User: The target is a type II toxin-antitoxin system PemK/MazF family toxin.

Target sequence: MIRGAVYRVDLGDPRGHEQGGRRYGVVLSPTNMPWSVATIVPTSTSAQRAIFRPVLEIAGQETVLLVDQLRAIDTDYVVGEPVDFLLRDDLDALERTVQSYLGII

Starting nanobody, numbered sequentially: QVQLVESGGGLVQAGGSLRLSCAASGNISSIKMMGWYRQTPGSQRELVATIQDDDFDDAGNTNYVDSVKGRFTISGDNAKNTVYLQMSSLKPEDTAVYYCNLKSRIRDTTFYDNYWGQGTQVTVSS

Folding the sequences together gives this model.
């Protein structure tokens, strides 16, 4: 798994208001970790926008990045190879949004 | 506007090598990423490799899909506004039309203009 790469992910059945189903996810965990778990930001083309949800073009579509649903997933639920890679500037912006959302600044 | 012209495709035996080139012309001062994609009939176009760097003359931030890691190398030549894909240890499953992609940022947005080349056929015979 590559930090800043966009993968297809299968989140399964949604629980409550959590995002579920098949969608893209942006990997934020370190590149090439020998671990069976990755940390991702799920995406949606239809989710409500908010200040903690950056909007980027992913795979040719305007896409909302659900920082508020940042989660770990088993890499077995990652489907295939990367479909896109974030620009460095966009990855930097996403990282700052995660920091702000988590109150780490 | 940006135009992309690919070259270097052809027929090669398995285990062989090819070097693809993609020359960009037009207003290229806003390039954010270039990459190579490939497509077989009946399938979606799939990502192969990307390079993003303000200076393509150096090995920039390069990324590869796992199926080509260690066999393919993406590089750039900023003086020629050209990106290359050096393909080695070619396999029949690498047979596809290879497309060059260039992403530039639309001003004051998070969207890209995507430019595509015409495609160049790579055929790897067993």
């Amino acid at each position: 798994m590559i930090r800043g790469a966009v993968y297809r992910v299968d989140l399964g059945d949604p629980r409550g208001h959590e995002q579920g189903g098949r969608r893209y996810g942006v990997v934020l965990s370190p590149t090439n970790m020998p671990w069976s778990v990755a940390t991702i930001v799920p995406t949606s083309t239809s989710a409500q926008r908010a200040i903690f949800r950056p909007v980027l073009e992913i795979a040719g579509q305007e896409t909302v990045l659900l920082v508020d649903q940042l989660r770990a997933i088993d890499t077995d639920y990652v489907v295939g190879e990367p479909v896109d890679f974030l620009l460095r500037d966009d990855l930097d912006a996403l990282e700052r949004t995660v920091q702000s959302y988590l109150g780490i600044i | 506007q940006v135009q992309l012209v690919e070259s270097g495709g052809g027929l090669v035996q398995a285990g062989g090598s090819l070097r693809l080139s993609c020359a960009a012309s037009g207003n290229i001062s806003s390039i954010k990423m270039m990459g190579w994609y490939r497509q077989t009939p009946g399938s979606q176009r799939e990502l192969v490799a990307t390079i993003q760097d303000d200076d393509f003359d150096d090995a920039g931030n390069t990324n590869y899909v796992d199926s080509v890691k260690g066999r393919f190398t993406i590089s750039g030549d900023n003086a020629k506004n050209t990106v290359y894909l050096q393909m080695s240890s070619l396999k029949p499953e690498d047979t596809a039309v290879y497309y060059c992609n260039l992403k530039s940022r639309i001003r004051d947005t998070t969207f890209y203009d995507n430019y595509w080349g015409q495609g160049t056929q790579v055929t790897v015979s067993s």

Reply: All structures and binding effects here are computational predictions, not measurements.

User: Is D54E, written D54->E, together with F111->L predicted to be good or bad for binding?

Reply: Good, by prediction, and this becomes the working design. In CDR3, F111 rests against target E62, while the smaller L111 touches both E57 and E62. Binder K103 also gains a salt bridge to target D84. CDR2 position 54 makes no lasting contact before or after, though neither substitution is tested alone.

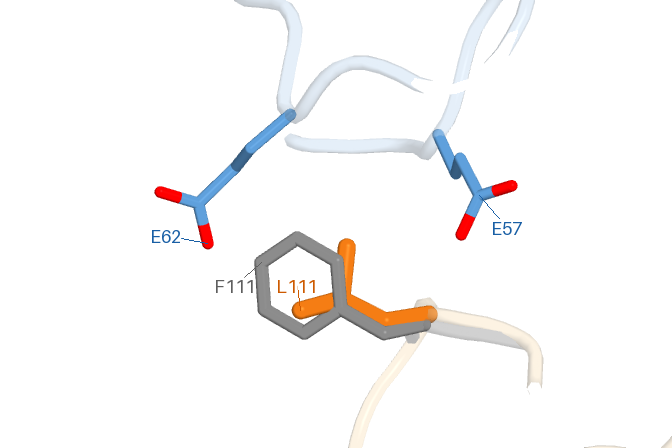
F111->L beside target E57 and E62, with old side chains gray, new ones orange and target residues blue. Only one of the repeated predictions is pictured each time, with dashes for its possible hydrogen bonds; the description keeps to bonds found in a majority of the models.

User: Characterise the effect of T110->D/Y112->R.

Reply: Strongly unfavourable: predicted binding suffers, and no reliable pose emerges. In CDR3, T110 hydrogen-bonds to the backbone of target V55 and E57, while Y112 lies against E57 and L87 and hydrogen-bonds to D90. Charged replacements may fit this strand edge poorly.

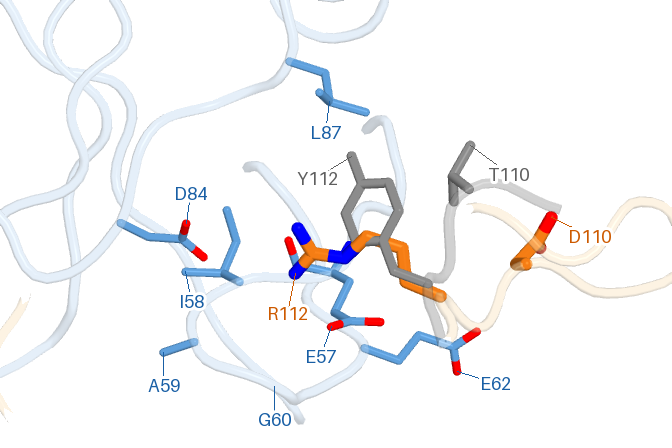
T110->D/Y112->R overlaid on the earlier pose, near target E57, E62 and L87.

User: True or false: M33->F/Y112->P would favor binding.

Reply: False; it is predicted to disfavor binding sharply, leaving the placement uncertain. M33 in CDR1 nestles against target F85 and L87, where a rigid ring may crowd. Proline removes both the aromatic ring and the backbone NH at 112.

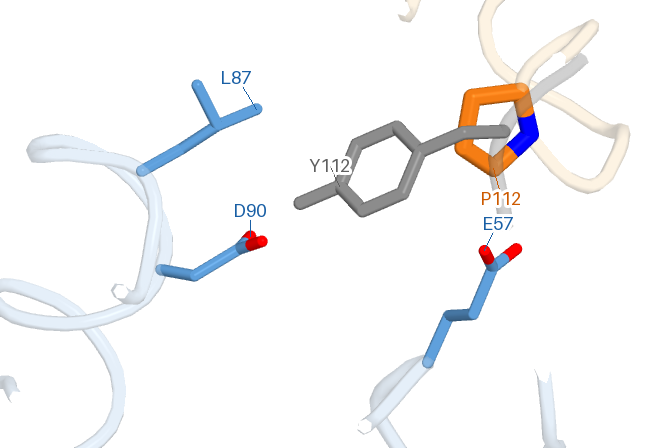
Y112->P overlaid on the earlier pose, near target E57, L87 and D90.

User: Which direction does binding move with S104->Y/L111->D?

Reply: Steeply downward in the prediction, with no dependable pose. S104 in CDR3 has no regular target partner. L111 touches target E57 and E62, which would plausibly repel an aspartate.

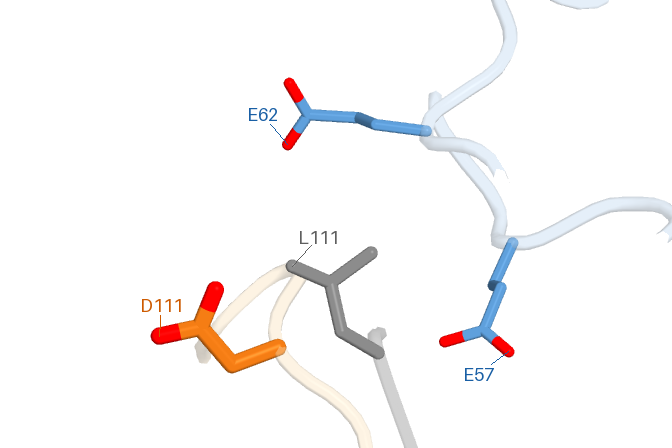
L111->D overlaid on the earlier pose, near target E57 and E62.

User: Estimate whether K32->R/L111->Y/Y112->P improves, impairs or maintains binding.

Reply: It likely impairs binding. Y111 adds contact with target L56 and a hydrogen bond to E62, but P112 keeps only L87, losing E57 and D90. In CDR1, R32 merely grazes target L87, where K32 packed. Binder Q52 lets go of target L86 and L87, and new framework contacts apparently fail to compensate.

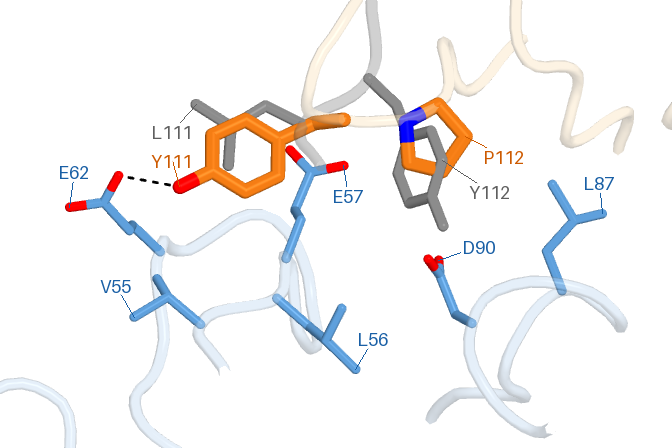
L111->Y/Y112->P with target L56, E57, E62, L87 and D90.

User: Good or bad for binding: Q52->G/N114->R?

Reply: Very bad, the prediction says, and the binder finds no clear placement. Glycine removes the CDR2 side chain that hydrogen-bonds to the backbone of target L86 and R88. N114 in CDR3 hydrogen-bonds to target E57, and even a complementary charge there does not rescue the pair.

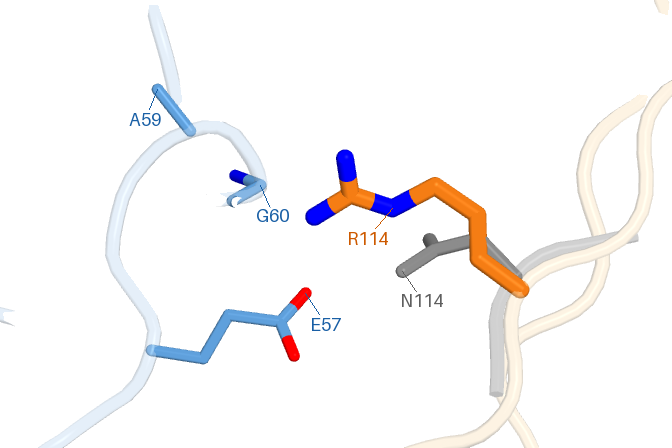
N114->R overlaid on the earlier pose, near target E57, A59 and G60.

User: How would you characterise K32->W/Y112->N?

Reply: Strongly unfavourable for predicted binding, with the pose unresolved. Both original residues lean on target L87. Tryptophan may be too bulky at 32, and asparagine too short to span target E57 and L87.

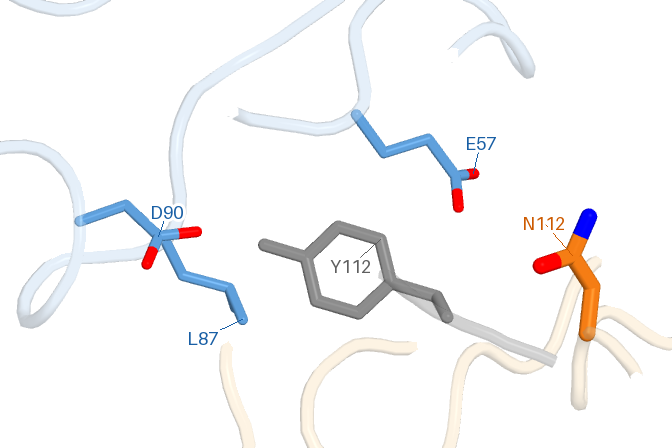
Y112->N overlaid on the earlier pose, near target E57, L87 and D90.

User: True or false: M33->D/K103->E would favor binding.

Reply: False; predicted binding falls far, and no trustworthy pose remains. Aspartate would put a charge against hydrophobic target F85 and L87, while glutamate in CDR3 would turn the salt bridge with target D84 into repulsion.

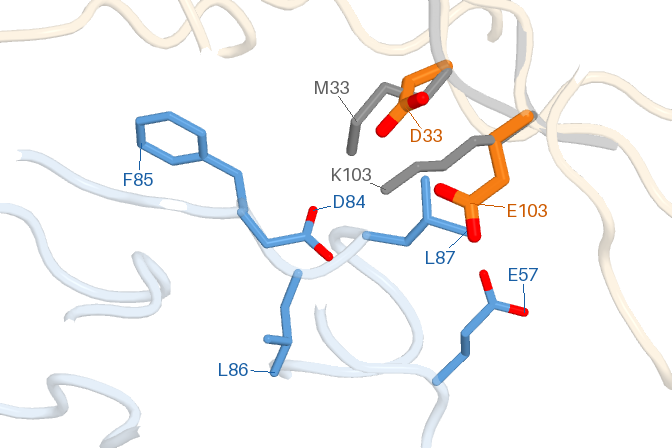
M33->D/K103->E overlaid on the earlier pose, near target D84, F85 and L87.

User: Which way does binding move with T50->S/Q52->M/L111->I?

Reply: Far downward, as modelled, without a settled pose. T50 in CDR2 only brushes target F85. Methionine cannot reproduce Q52's hydrogen bonds to the target backbone, and isoleucine changes the shape presented to target E57 and E62. Any of these could contribute.

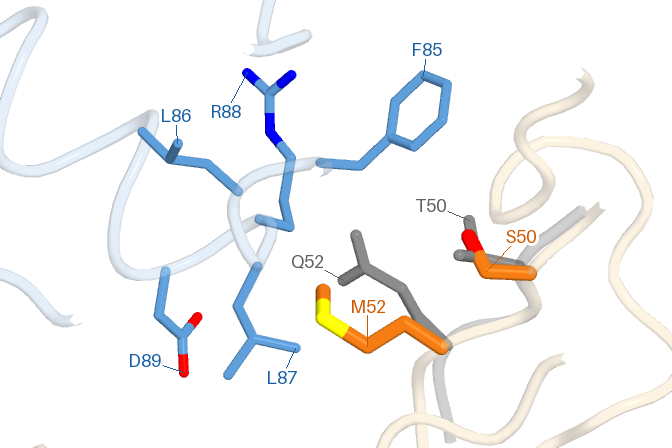
T50->S/Q52->M overlaid on the earlier pose, near target F85, L86, L87 and R88.

User: Does K32->E/Y112->S/N114->F improve, impair or maintain binding?

Reply: It likely impairs binding severely, and the pose is unreliable. Serine gives up the tyrosine's packing, phenylalanine lacks a side-chain donor for target E57, and glutamate brings negative charge to an already acidic surface.

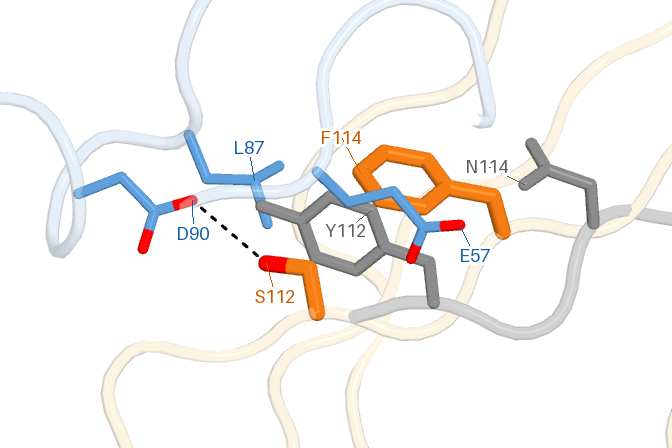
Y112->S/N114->F with target E57, L87 and D90.

User: Good or bad: T110->F/L111->Y/Y112->K?

Reply: Bad, according to the prediction, with no convincing pose. This rewrites the CDR3 stretch running along target V55 to E57, and losing the threonine hydroxyl or the ring at 112 could loosen it.

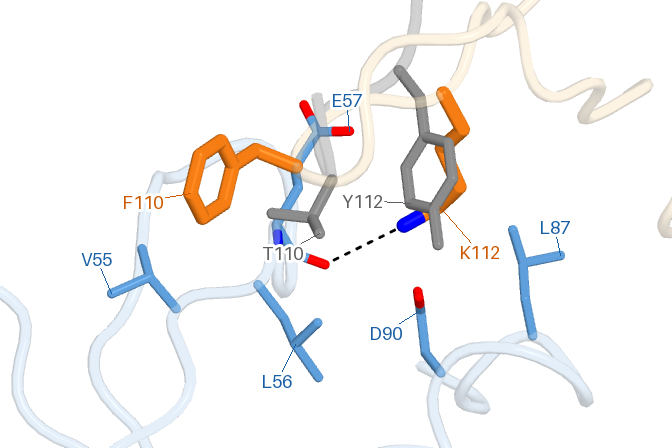
T110->F/Y112->K with target V55, L56, E57 and L87.

User: Characterise the effect of R105->S/L111->N.

Reply: Strongly unfavourable: computed binding suffers and the placement becomes doubtful. Serine cannot make R105's salt bridge from CDR3 to target D90, and asparagine may pack less well than leucine against target E57 and E62.

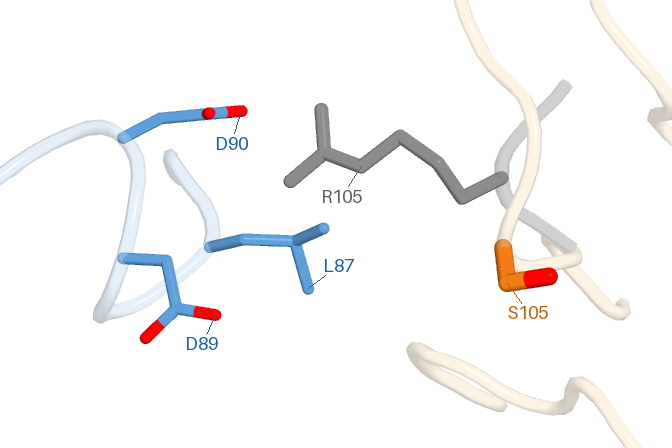
R105->S overlaid on the earlier pose, near target L87, D89 and D90.

User: True or false: R105->D/T110->V/L111->Y would favor binding.

Reply: False; it is expected to disfavor binding, and the pose is uncertain. Aspartate would face target D90 with like charge, and valine keeps threonine's shape without its hydroxyl. L111->Y appears in each of the less severe losses so far, but never alone.

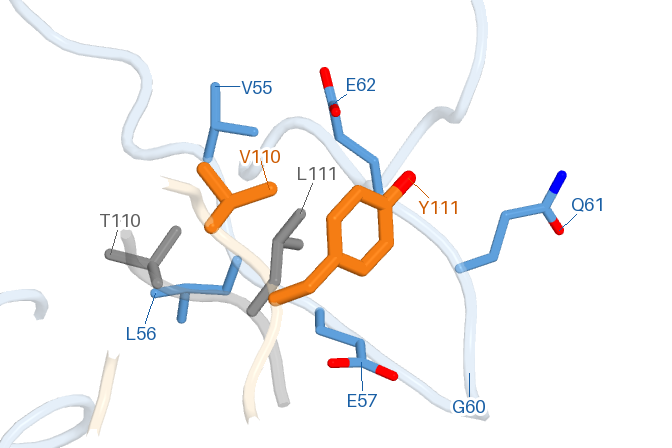
T110->V/L111->Y with target V55, L56, E57 and E62.

User: Which direction does binding take with T50->Y/K103->Y/N114->H?

Reply: Sharply downward in the model, with no credible pose. Y103 gives up the charge that pairs with target D84, Y50 may crowd target F85, and H114 might not preserve the hydrogen bond to target E57.

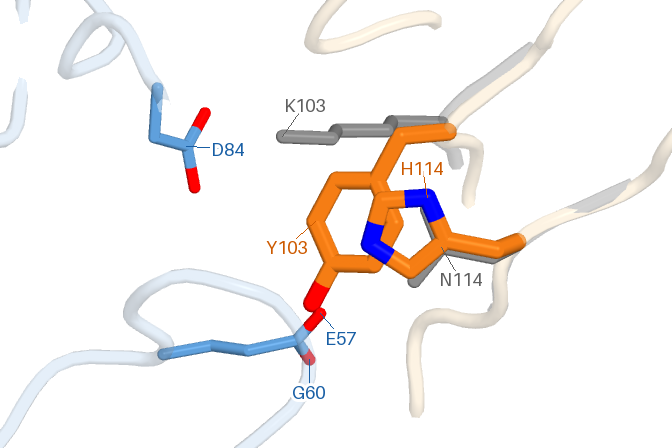
K103->Y/N114->H overlaid on the earlier pose, near target E57, G60 and D84.

User: Estimate the effect of T50->G/L111->I.

Reply: It likely impairs binding greatly, leaving the pose undetermined. The contacts do not readily explain this, since T50 hardly reaches target F85 and isoleucine resembles leucine. Glycine might destabilise CDR2, or branching near the backbone might not suit 111.

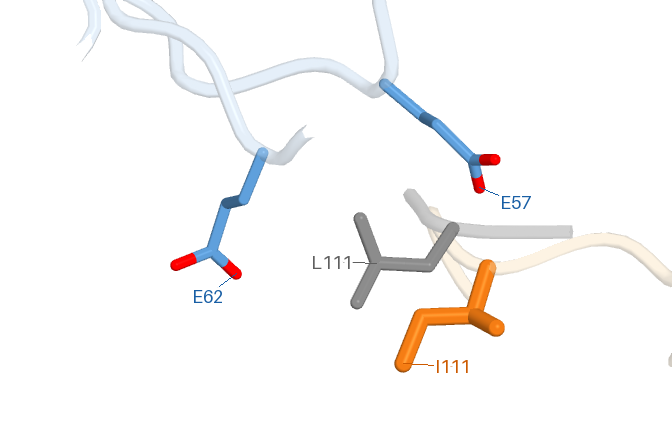
L111->I with target E57 and E62.

User: Good or bad for binding: K103->R/N114->W?

Reply: Very good, by prediction, and it becomes the working design. R103 retains the salt bridge to target D84. W114 still hydrogen-bonds to target E57 and now also packs against E57 and G60, although framework L47 loses touch with target P82. Tryptophan offers a donor and a broad ring together, which may explain the gain, but arginine could share the credit.

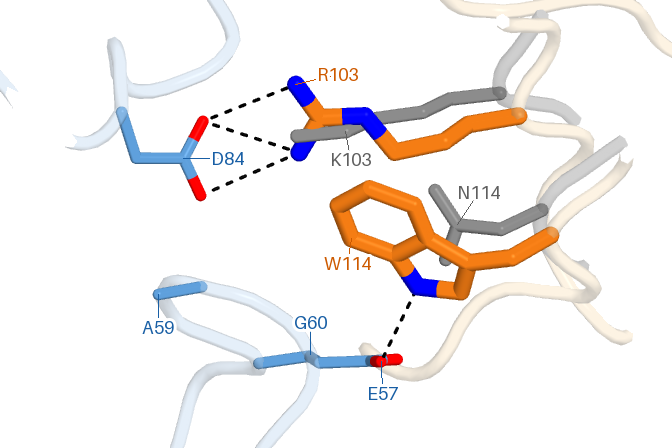
K103->R/N114->W with target E57, A59, G60 and D84.

User: Characterise Q52->E/S104->K.

Reply: Neutral: predicted binding is about the same, so the working design stands. E52 loses the hydrogen bond to target L86, keeps L87 and the R88 backbone, and adds packing on R88. Binder L111 gains contact with target E57, while K104 finds no steady partner. The changes seem to balance.

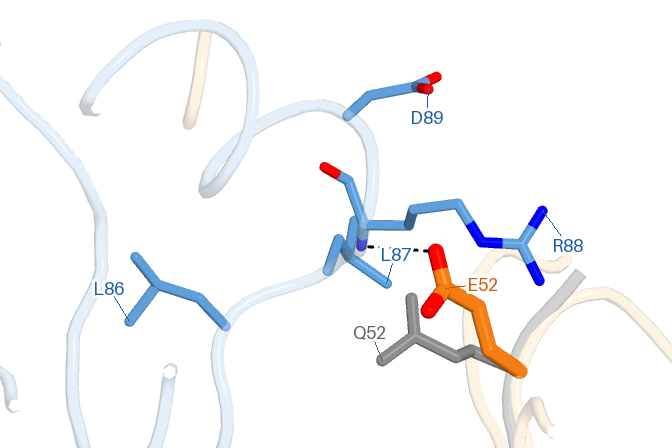
Q52->E with target L86, L87, R88 and D89.

User: True or false: Q52->E/D53->K/R107->P would favor binding.

Reply: True, as predicted, making this the working design. E52 makes the same trade as before. Binder D55 now forms a salt bridge with target R88, although binder E54 approaches the like-charged D89. Neither 53 in CDR2 nor 107 in CDR3 steadily touches the target, before or after. Since the previous E52 design was neutral, they may help indirectly by shaping the loops.

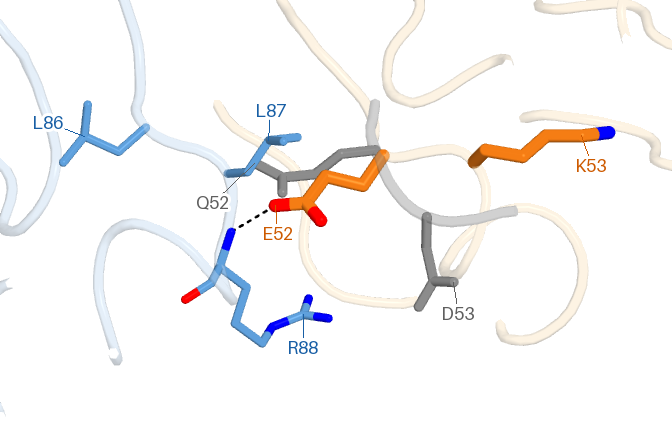
Q52->E/D53->K with target L86, L87 and R88.

User: Which direction does binding move with S30->N/S104->K?

Reply: Nowhere; the prediction stays roughly flat, and neither substitution is kept. Position 30 in CDR1 and position 104 lack lasting target contacts with either side chain.

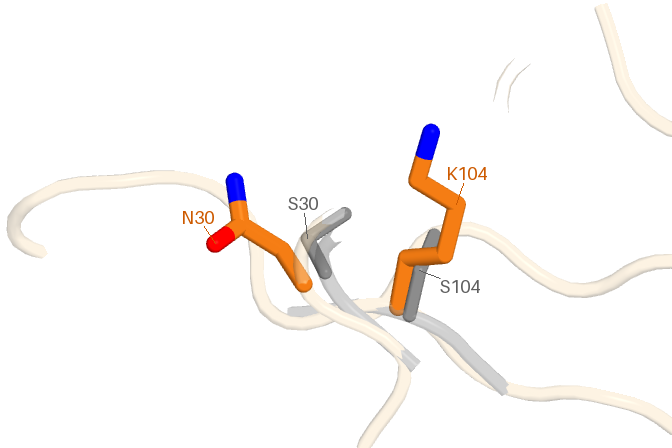
S30->N/S104->K, with no target residue close enough to draw.

User: Which design is best overall, and what does this target want?

Reply: The best carries Q52->E/D53->K/D54->E/K103->R/R107->P/F111->L/N114->W. It is predicted to bind far better than the start, with moderate confidence in its interface.

Final sequence: QVQLVESGGGLVQAGGSLRLSCAASGNISSIKMMGWYRQTPGSQRELVATIEKEDFDDAGNTNYVDSVKGRFTISGDNAKNTVYLQMSSLKPEDTAVYYCNLRSRIPDTTLYDWYWGQGTQVTVSS

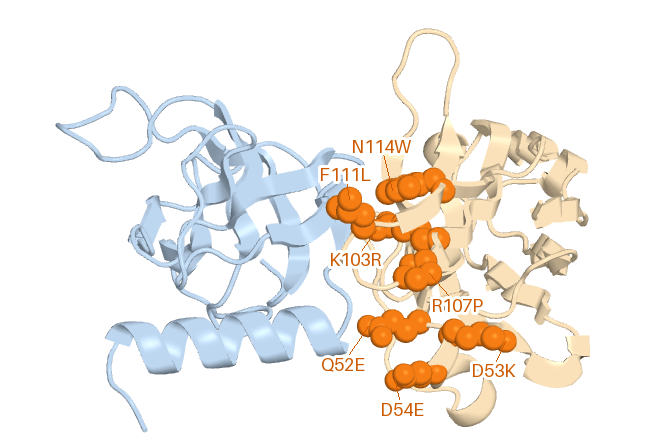
The final complex, target pale blue and binder pale orange, with side chains that differ from the start as orange spheres.

The predictions favor a CDR3 laid along target V55 to E57, with a small hydroxyl side chain at 110, leucine at 111, tyrosine at 112 and tryptophan at 114 reaching E57 and G60. They favor positive charges at binder 103 and 105, facing target D84 and D90.

Target L87 is covered by the aliphatic parts of binder K32 and M33, together with Y112. Binder 52 suits glutamine or glutamate, which hydrogen-bond to the target R88 backbone, and acidic D55 pairs with R88's charge. Framework L47, N63 and V65 to S67 hold the target between E81 and F85.

The predictions disfavor designs that replace Y112, T110 or T50, put acids at 33, 103, 105 or 111, or add aromatic bulk at 32 or 33. Because substitutions always come in groups, these preferences are inferences for any single position.